Mutating an antibody Fv against a clostridial ArsR protein

The starting design is an antibody Fv that sits across a patch of helices, loops and strands on ArsR, a regulatory protein from Clostridia.

Target sequence: MGNDIFALQAGILKALGHPTRIRIVEQLRGGERCVCEIMADIGLEQSNTSQHLAVLKRAGVLGSRKDGMRVMYWVRRPEVFGMMDILREMLTRQAREQLRLLGRE

Starting design: VH: QVQLQQSGAEVKKPGESLKISCEASGYTSTSFLIGWVRQMPGKGLEWMGIIYLGTGLIRYSPPFQGQVTITADRSITTAYLEWSSLKASDTAMYYCAREDSYYKISGMDPWGQGTLVTVSS VL: DIQMTQSPDSLAVSLGERATINCESSQTLLVHSNGKNGLAWYQQKPGQPPKLLISWASTRASGVPDRFSGSGSGTSFTLTISSLQAEDVAVYYCQQGKMPPRTFGQGTRLEIK

The predicted pose of the binder on its target:
């Protein structure tokens, strides 16, 4: 089957499985932004940033459009932000549990 | 329901520092954004910037970049707006309000009650 | 940045009559992720914070009376109060929510004629 749901899920997770790509996604929570603004915020060179954006776009995480001389990017599905939030909350709970265990000494 | 409680009115002199607060309560997740809005006397609304409480990411509107500092204490779900050196032109009402990152609304809701900042000699 | 322009700057409308406030953006407010227009309307009475009336150009916020409605798409939007009541005297603002920085219209003062 050409559209195996597990392969589709894995494709999105692979695209998000890089610290730089997670930072790019987080920069887009407020709506679309141009490549220049994304580059400035994450502190990467244009060629490296373009490679990460291409990975995210190919996986269907981001959309893009030309706006004059600028290329604008956005997150196609707000649910991706929910995934990032769930992961952050999981990591936060792990840290809090470690503190509680130390306090029971 | 989420509620935003702002710190009380301030009367300051030019050159003094100030930090005002916006505390969120009634929430089940820290996955939301707090924006700051200025309203100068008799004027309209100006979006100053936003902070995502979950990650601490901040974005300023260009006129406010370098003019104020937005911070947060994520352990108590409180956002702050801070001036290192107040000017008379900073006299205004300052609101905080929640923005949504899951696109449930296209605006800001709820709003804090506002903090009046008066800067005069 | 997206500029937001309201018209008129002020208007006076008789009780029970229709009030119409327009808002234009310097570029389309279509949000590609959901196909909706990123526009909000607010009501602000003296001494109070703004109150969200309309989200996504046409969706009433919780507790907002049915006489308030929003319409429009792209760059042109309208807030309509179908039968004006005394409590509707306020300043009304539109705001784009498509991209940062968020921007507000200059406001429209509504009074009873």
């Amino acid at each position: 089957m050409g559209n195996d749901i597990f392969a589709l899920q894995a494709g999105i997770l692979k695209a998000l499985g890089h610290p730089t790509r997670i930072r790019i996604v987080e920069q887009l929570r407020g709506g679309e932004r141009c490549v220049c603004e994304i580059m400035a915020d994450i502190g990467l060179e244009q060629s490296n940033t373009s490679q990460h954006l291409a990975v995210l776009k190919r996986a269907g995480v981001l959309g893009s459009r030309k706006d004059g001389m600028r290329v604008m990017y956005w997150v196609r599905r707000p649910e991706v932000f929910g995934m990032m939030d769930i992961l952050r909350e999981m990591l936060t709970r792990q840290a809090r549990e470690q503190l509680r265990l130390l306090g029971r000494e | 329901q989420v509620q935003l409680q702002q710190s009380g009115a301030e009367v300051k002199k030019p050159g003094e520092s100030l930090k005002i607060s916006c505390e969120a309560s009634g929430y089940t997740s820290t996955s939301f954004l707090i924006g700051w809005v200025r309203q100068m006397p008799g004027k309209g609304l100006e979006w100053m910037g936003i902070i995502y409480l979950g990650t601490g990411l901040i974005r300023y509107s260009p006129p406010f970049q370098g003019q104020v500092t937005i911070t947060a204490d994520r352990s108590i779900t409180t956002a702050y707006l801070e001036w290192s050196s107040l000017k008379a032109s900073d006299t205004a009402m300052y609101y905080c309000a929640r923005e949504d990152s899951y696109y449930k609304i296209s605006g800001m809701d709820p709003w804090g009650q506002g903090t009046l900042v008066t800067v005069s000699s | 940045d997206i500029q937001m322009t309201q018209s008129p700057d002020s208007l006076a409308v008789s009780l029970g009559e229709r009030a119409t406030i327009n808002c234009e953006s310097s570029q389309t407010l279509l949000v590609h992720s959901n196909g909706k227009n990123g526009l909000a309307w607010y009501q602000q009475k003296p001494g109070q914070p703004p109150k969200l009336l309309i989200s996504w150009a046409s969706t009433r916020a919780s507790g907002v009376p049915d006489r308030f409605s929003g319409s429009g798409s792209g760059t042109s939007f309208t807030l309509t109060i179908s039968s004006l009541q005394a409590e509707d005297v306020a300043v009304y603002y539109c705001q784009q929510g498509k991209m940062p920085p968020r921007t507000f219209g200059q406001g429209t003062r509504l009074e009873i004629k």

Every effect on binding described here, like every structure, comes from a prediction model rather than a lab experiment. Numbering is sequential along each chain. Antibody residues carry HC (heavy chain) or LC (light chain), and unlabelled residues are the target's.

The heavy chain mostly covers helices: HC Ser31, HC Tyr52 and HC Tyr102 all hydrogen-bond to Asp85, and HC Ser101 to Arg29. The light chain lies against the Gly30 to Glu32 loop and the region around Trp74. Each design is compared with the parent, meaning the best design so far.

1. Once HC p.Gly54Asn and HC p.Ser101Thr are in the sequence, predicted affinity is lower. HC Gly54 in CDR-H2 loses its backbone hydrogen bond to Arg88, and HC Ser101 in CDR-H3 loses its bond to Arg29. Both replacements merely rest against those arginines, which looks like a poor trade. The parent stays.

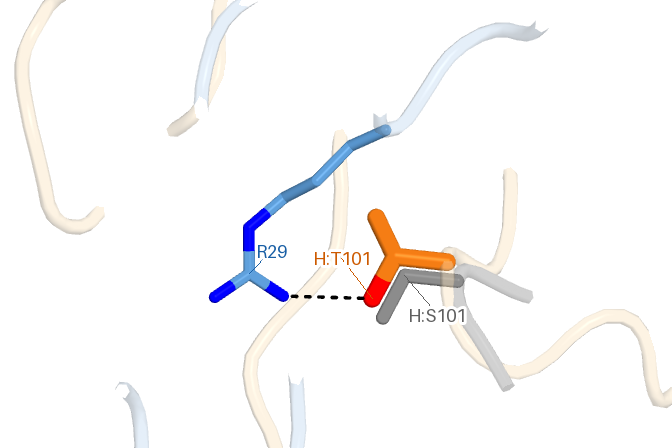
HC p.Ser101Thr beside Arg29, with the old side chain gray, the new one orange and target residues blue. These views use one predicted model apiece and draw its polar contacts as dashes; the text follows the consensus of the predictions, so the two can differ.

2. Binding-wise, the HC p.Tyr52Ala variant is predicted to be about unchanged. This CDR-H2 tyrosine leans on Arg29 and hydrogen-bonds to Asp85, while alanine holds on to neither. Asp85's other partners may cover the loss. The mutation is not kept.

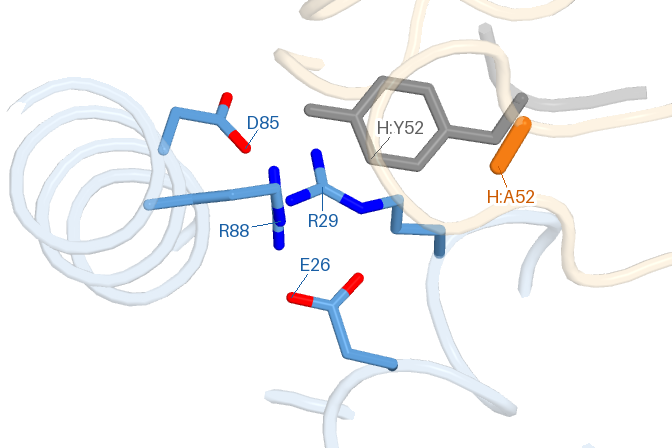
HC p.Tyr52Ala with Glu26, Arg29, Asp85 and Arg88.

3. Owing to LC p.Gln27Arg and LC p.Lys98His, the modelled complex weakens. In CDR-L1, arginine turns a glancing contact with Asp67 into a salt bridge, but brings positive charge near Arg65 and Arg70. In CDR-L3, histidine keeps the Glu32 contact and removes a like-charge pairing with Arg65. Hydrogen bonds from HC Ser101 to Arg29 and HC Tyr102 to Asp85 also vanish, possibly outweighing the gains. The parent stays.

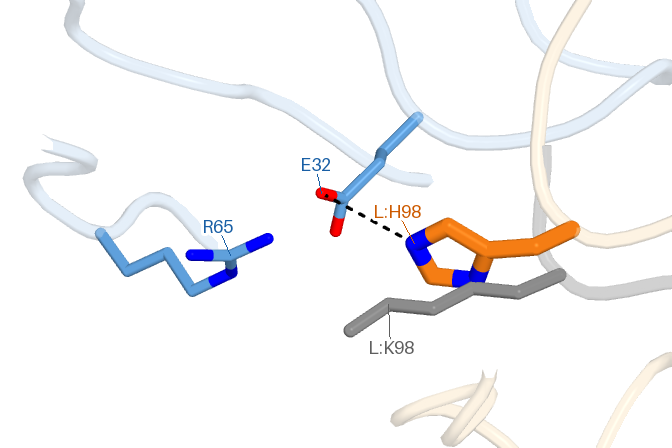
LC p.Lys98His with Glu32 and Arg65.

4. With HC p.Tyr52Phe, binding to the target holds roughly steady, per the model. The ring lies against Arg29 and Arg88 but has no hydroxyl for Asp85. As with alanine, that hydrogen bond seems dispensable in this background. The tyrosine stays.

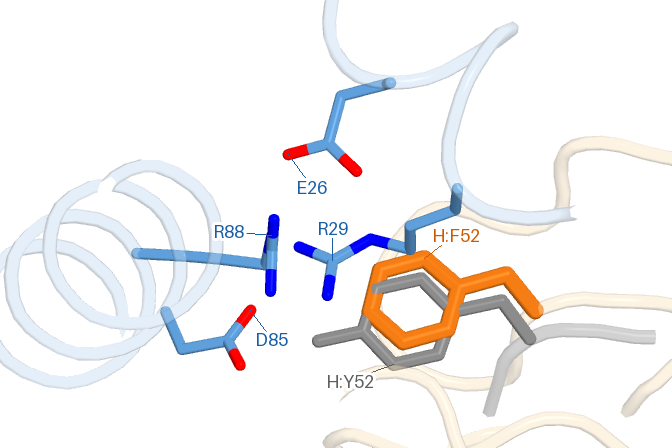
HC p.Tyr52Phe among Glu26, Arg29, Asp85 and Arg88.

5. LC p.Arg102His is about neutral for predicted binding. In this CDR-L3 position, both side chains touch Gly30 and hydrogen-bond to its backbone, so a donor may matter more than a full charge. A few new contacts elsewhere bring no clear gain, and the parent stays.

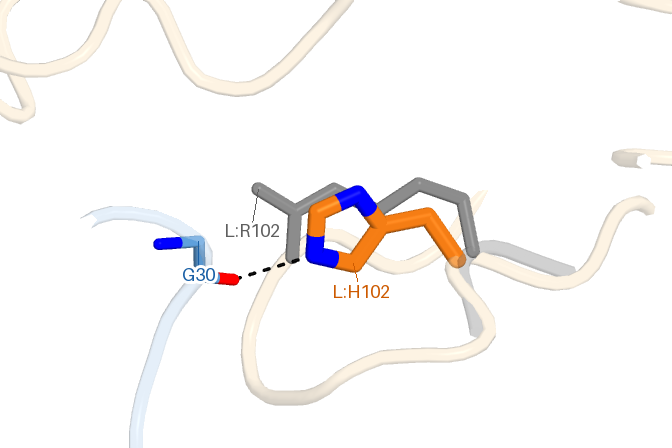
LC p.Arg102His next to Gly30.

6. By the model's reckoning, the variant with HC p.Tyr102Lys and HC p.Tyr103Asp is a weaker binder than the parent. These CDR-H3 rings cover a helix: HC Tyr102 lies over Phe81, Gly82 and Asp85, and HC Tyr103 over Pro78. The charged replacements only graze it, and the Asp85 hydrogen bond goes. This largely nonpolar surface probably suits rings better. Both mutations are dropped.

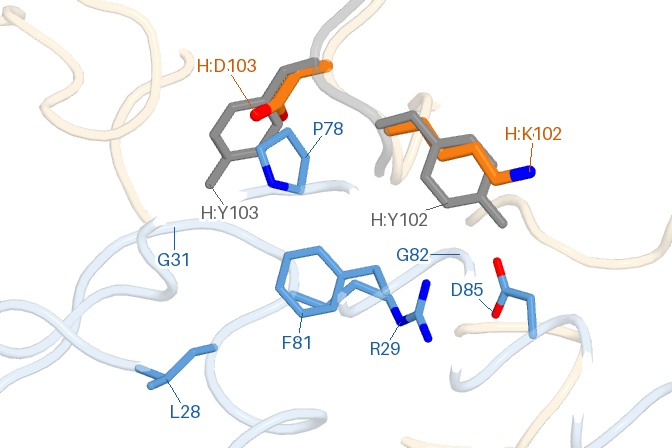
HC p.Tyr102Lys and HC p.Tyr103Asp with Pro78, Phe81, Gly82 and Asp85.

7. Once HC p.Gly54Glu and LC p.His32Ser are in, expected affinity is lower. Glutamate touches Arg88 without forming a salt bridge, and the backbone hydrogen bond is lost, as with asparagine. Glycine may allow a backbone shape that they do not. In CDR-L1, the smaller serine keeps histidine's Trp74 contact but no longer reaches Arg65. Either could be responsible, and the parent stays.

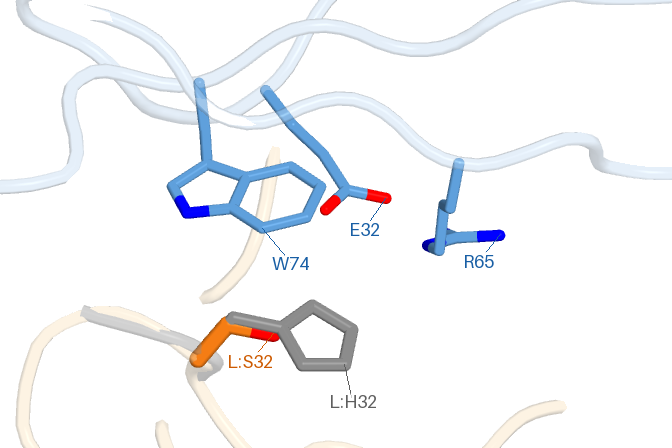
LC p.His32Ser with Glu32, Arg65 and Trp74.

8. Binding-wise, the variant with HC p.Ser31Phe and HC p.Leu33Phe is predicted to be improved. Both are in CDR-H1. HC Phe31 rests on Asp85, giving up serine's hydrogen bonds to Asp85 and Arg88. HC Phe33 reaches Arg29, where leucine had no lasting contact, and aromatic faces generally pair well with arginine. HC Tyr52 also settles against Asp85, though HC Ser101 loses its Arg29 bond. This design becomes the parent.

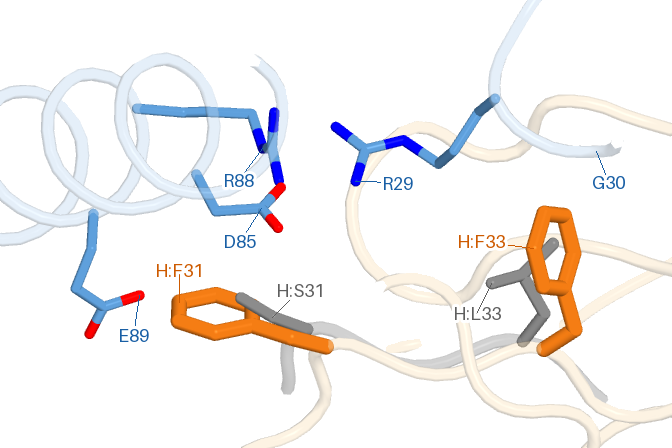
HC p.Ser31Phe and HC p.Leu33Phe with Arg29, Gly30, Asp85, Arg88 and Glu89.

9. Owing to HC p.Phe31Ser and LC p.His32Lys, the modelled complex weakens sharply. Serine regains its Asp85 hydrogen bond, but HC Tyr52 stops nestling against that residue. Lysine keeps the Trp74 contact while placing positive charge near Arg65, and LC Ser33 loses a hydrogen bond to the Val75 backbone. Repulsion plausibly contributes, although the two mutations cannot be separated. Neither is kept.

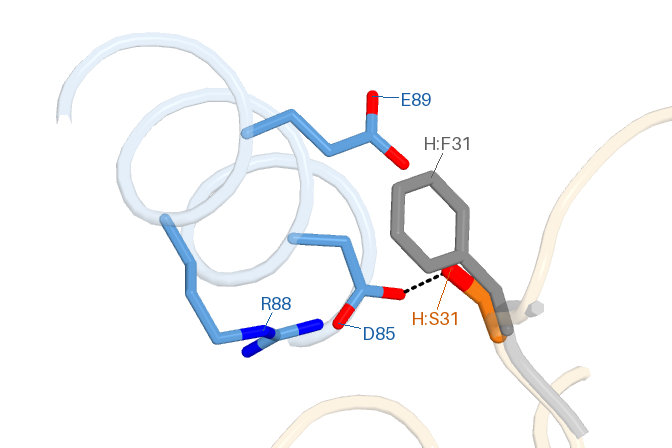
HC p.Phe31Ser with Asp85, Arg88 and Glu89.

10. With HC p.Phe33Ile, binding drops steeply, per the model, which can no longer place the antibody with confidence. The ring against Arg29 is gone, but there are no reliable new contacts to explain the size of the drop. Leucine did allow a defined complex, so isoleucine's branching near the backbone may matter. Phenylalanine stays.

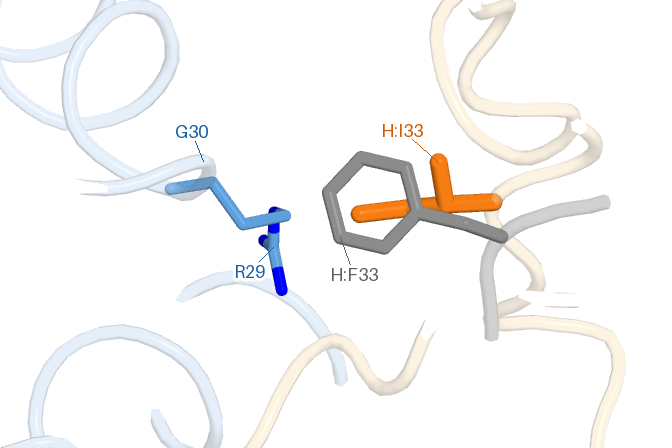
HC p.Phe33Ile with Arg29 and Gly30.

11. Together, HC p.Phe33Leu and HC p.Tyr102His are unfavorable for predicted binding. Leucine again falls short of Arg29, although HC Ser101 recovers its bond there. Histidine retains the Phe81 contact and Asp85 hydrogen bond but leaves Gly82. Reduced aromatic coverage is a reasonable suspect at either site. The parent stays.

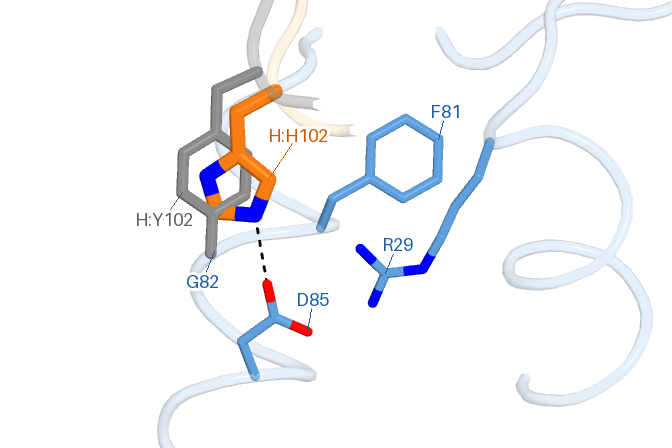
HC p.Tyr102His with Arg29, Phe81, Gly82 and Asp85.

12. By the model's reckoning, the variant with HC p.Phe31Leu and LC p.Ser33Asp is a much weaker binder than the parent. Leucine still touches Asp85, though HC Tyr52 loses its snug contact there. In CDR-L1, aspartate exchanges serine's bond to the Val75 backbone for a hydrogen bond to Trp74 and a salt bridge with Arg76. That sounds attractive, so the contacts do not readily explain such a large loss. Both are dropped.

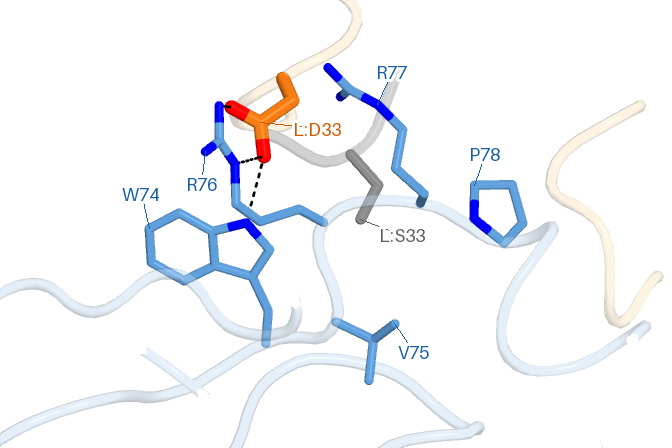
LC p.Ser33Asp with Trp74, Val75 and Arg76.

13. Once HC p.Phe31Arg is in the sequence, predicted affinity is higher. Arginine keeps the Asp85 contact and adds a salt bridge to Glu89, one helical turn along. A long, positive side chain appears well matched to these two acids, and this time the gain belongs to a single mutation. This is the new parent.

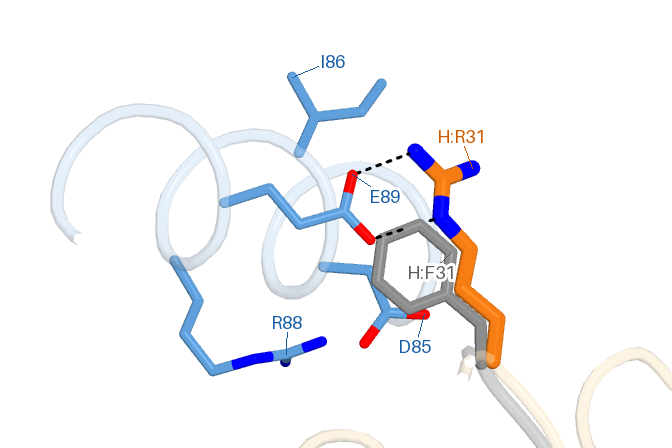
HC p.Phe31Arg with Asp85, Ile86, Arg88 and Glu89.

14. Binding-wise, the variant with HC p.Phe33Trp and LC p.His32Pro is predicted to be impaired. Tryptophan keeps the Arg29 contact and adds Gly30. Proline keeps Trp74 but loses Arg65, and neighboring LC Ser33 loses its Val75 bond. Proline may distort CDR-L1, or tryptophan may be too bulky. The parent stays.

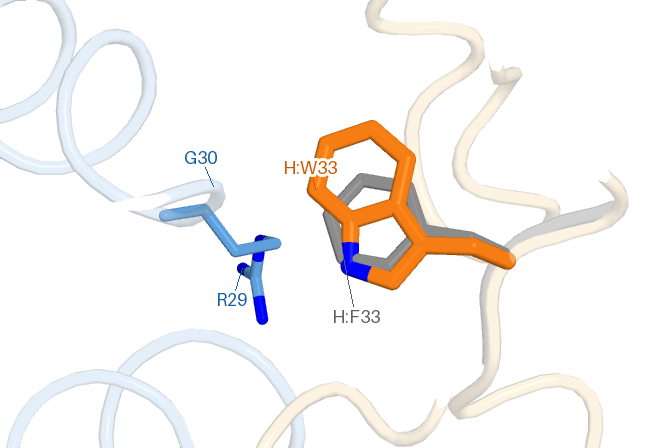
HC p.Phe33Trp with Arg29 and Gly30.

15. Owing to HC p.Tyr52Ile and HC p.Tyr102Trp, the modelled complex weakens greatly, and no trustworthy binding arrangement emerges. In the parent, both tyrosines hydrogen-bond to Asp85, with HC Tyr52 also bonding to Arg29 and HC Tyr102 covering Phe81 and Gly82. The earlier tolerance at HC position 52 casts suspicion on tryptophan, but that was in a different background. Neither is kept.

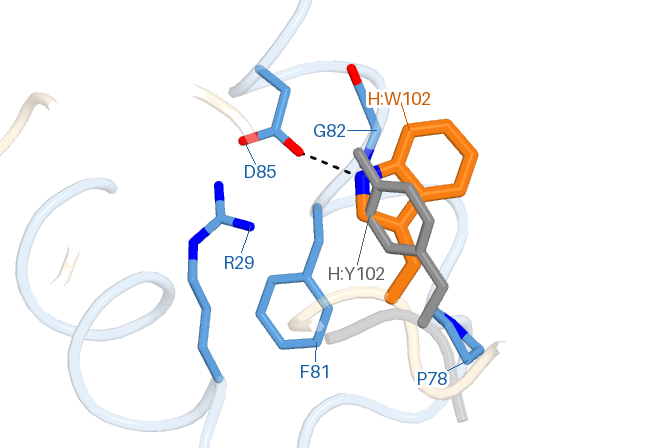
HC p.Tyr102Trp with Arg29, Pro78, Phe81, Gly82 and Asp85.

16. With LC p.Gly97Ser and LC p.Pro100Val, binding to the target rises, per the model. Locally, these CDR-L3 mutations change little: LC position 97 still has no consistent contact, and valine touches Gly30 just as proline did. Over in CDR-H2, however, HC Thr55 now meets Glu26 and hydrogen-bonds to it. A subtle reseating of the Fv could explain this. The pair is carried into the new parent.

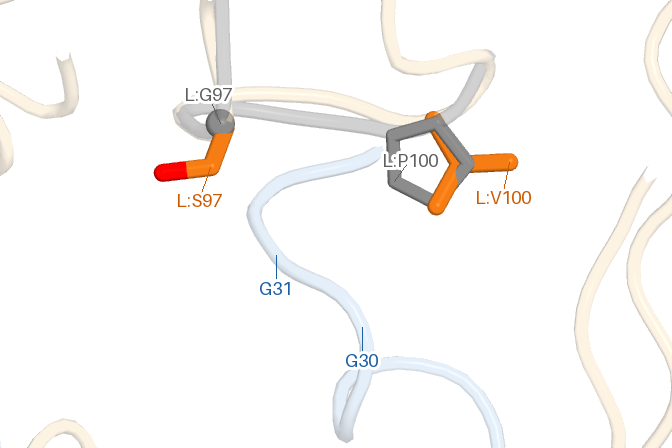
LC p.Pro100Val and LC p.Gly97Ser with Gly30 and Gly31.

17. The combination of HC p.Arg31Lys and HC p.Phe32Tyr is unfavorable for predicted binding. Lysine preserves the Asp85 contact and Glu89 salt bridge, and neither ring at HC position 32 engages the target consistently. The visible loss is HC Thr55's hold on Glu26, so the effect may be indirect. The parent stays.

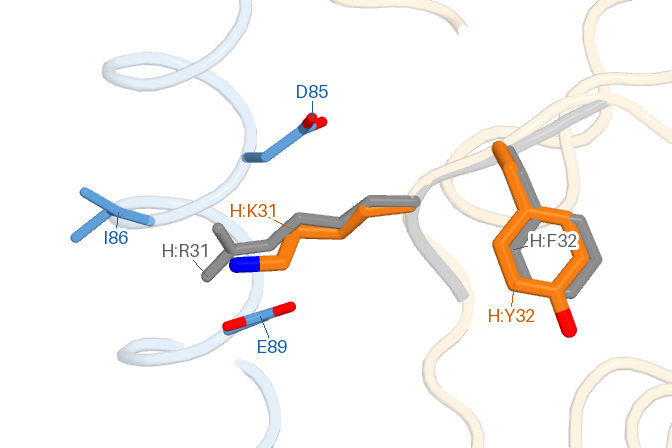
HC p.Arg31Lys and HC p.Phe32Tyr with Asp85, Ile86 and Glu89.

18. By the model's reckoning, the HC p.Tyr102Leu variant is a weaker binder than the parent. Leucine retains Phe81 but gives up Gly82 and the Asp85 hydrogen bond, while HC Ser101 loses its bond to Arg29. Hydrophobicity alone seems insufficient here, so tyrosine stays.

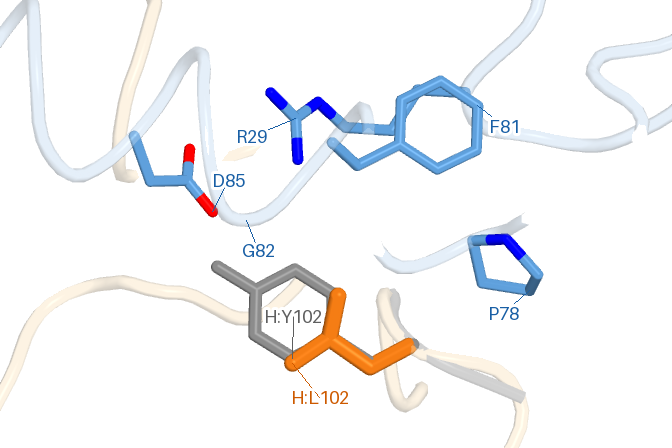
HC p.Tyr102Leu with Arg29, Pro78, Phe81, Gly82 and Asp85.

The best design overall is design 16, carrying HC p.Ser31Arg, HC p.Leu33Phe, LC p.Gly97Ser and LC p.Pro100Val. It is predicted to bind far better than the start, with a confidently modelled interface.

Final design: VH: QVQLQQSGAEVKKPGESLKISCEASGYTSTRFFIGWVRQMPGKGLEWMGIIYLGTGLIRYSPPFQGQVTITADRSITTAYLEWSSLKASDTAMYYCAREDSYYKISGMDPWGQGTLVTVSS VL: DIQMTQSPDSLAVSLGERATINCESSQTLLVHSNGKNGLAWYQQKPGQPPKLLISWASTRASGVPDRFSGSGSGTSFTLTISSLQAEDVAVYYCQQSKMVPRTFGQGTRLEIK

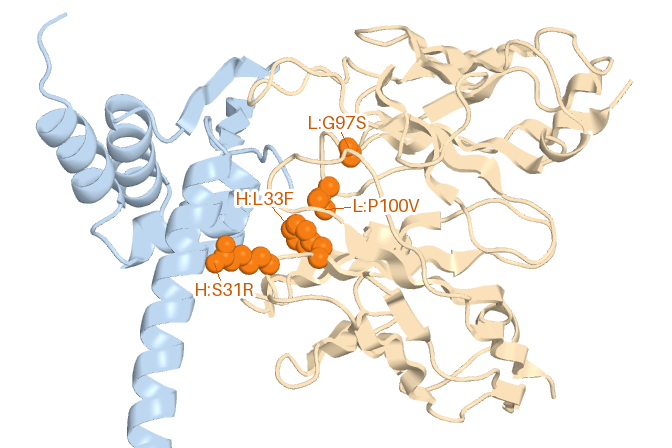
The whole final complex, with the target pale blue, the binder pale orange and side chains that differ from the start as orange spheres.

For this target, the predictions favor an interface built around Arg29 and the helix bearing Asp85. That means arginine at HC 31 to reach Glu89, phenylalanine at HC 33 against Arg29, and tyrosine at HC 102 to cover Phe81 and Gly82 while bonding to Asp85. They also favor the LC Ser97 and LC Val100 pair, which comes with HC Thr55 bonding to Glu26. HC 52 and LC 102 tolerate some change, at least in the starting design.

On evidence from paired mutations only, the predictions favor leaving HC Gly54, HC Ser101, HC Tyr103, LC His32 and LC Ser33 alone. They argue against aliphatic residues at HC 33, charges in place of the CDR-H3 rings, and extra positive charge near Arg65. A new salt bridge is no guarantee either, since those to Asp67 and Arg76 both appear in designs predicted to bind worse.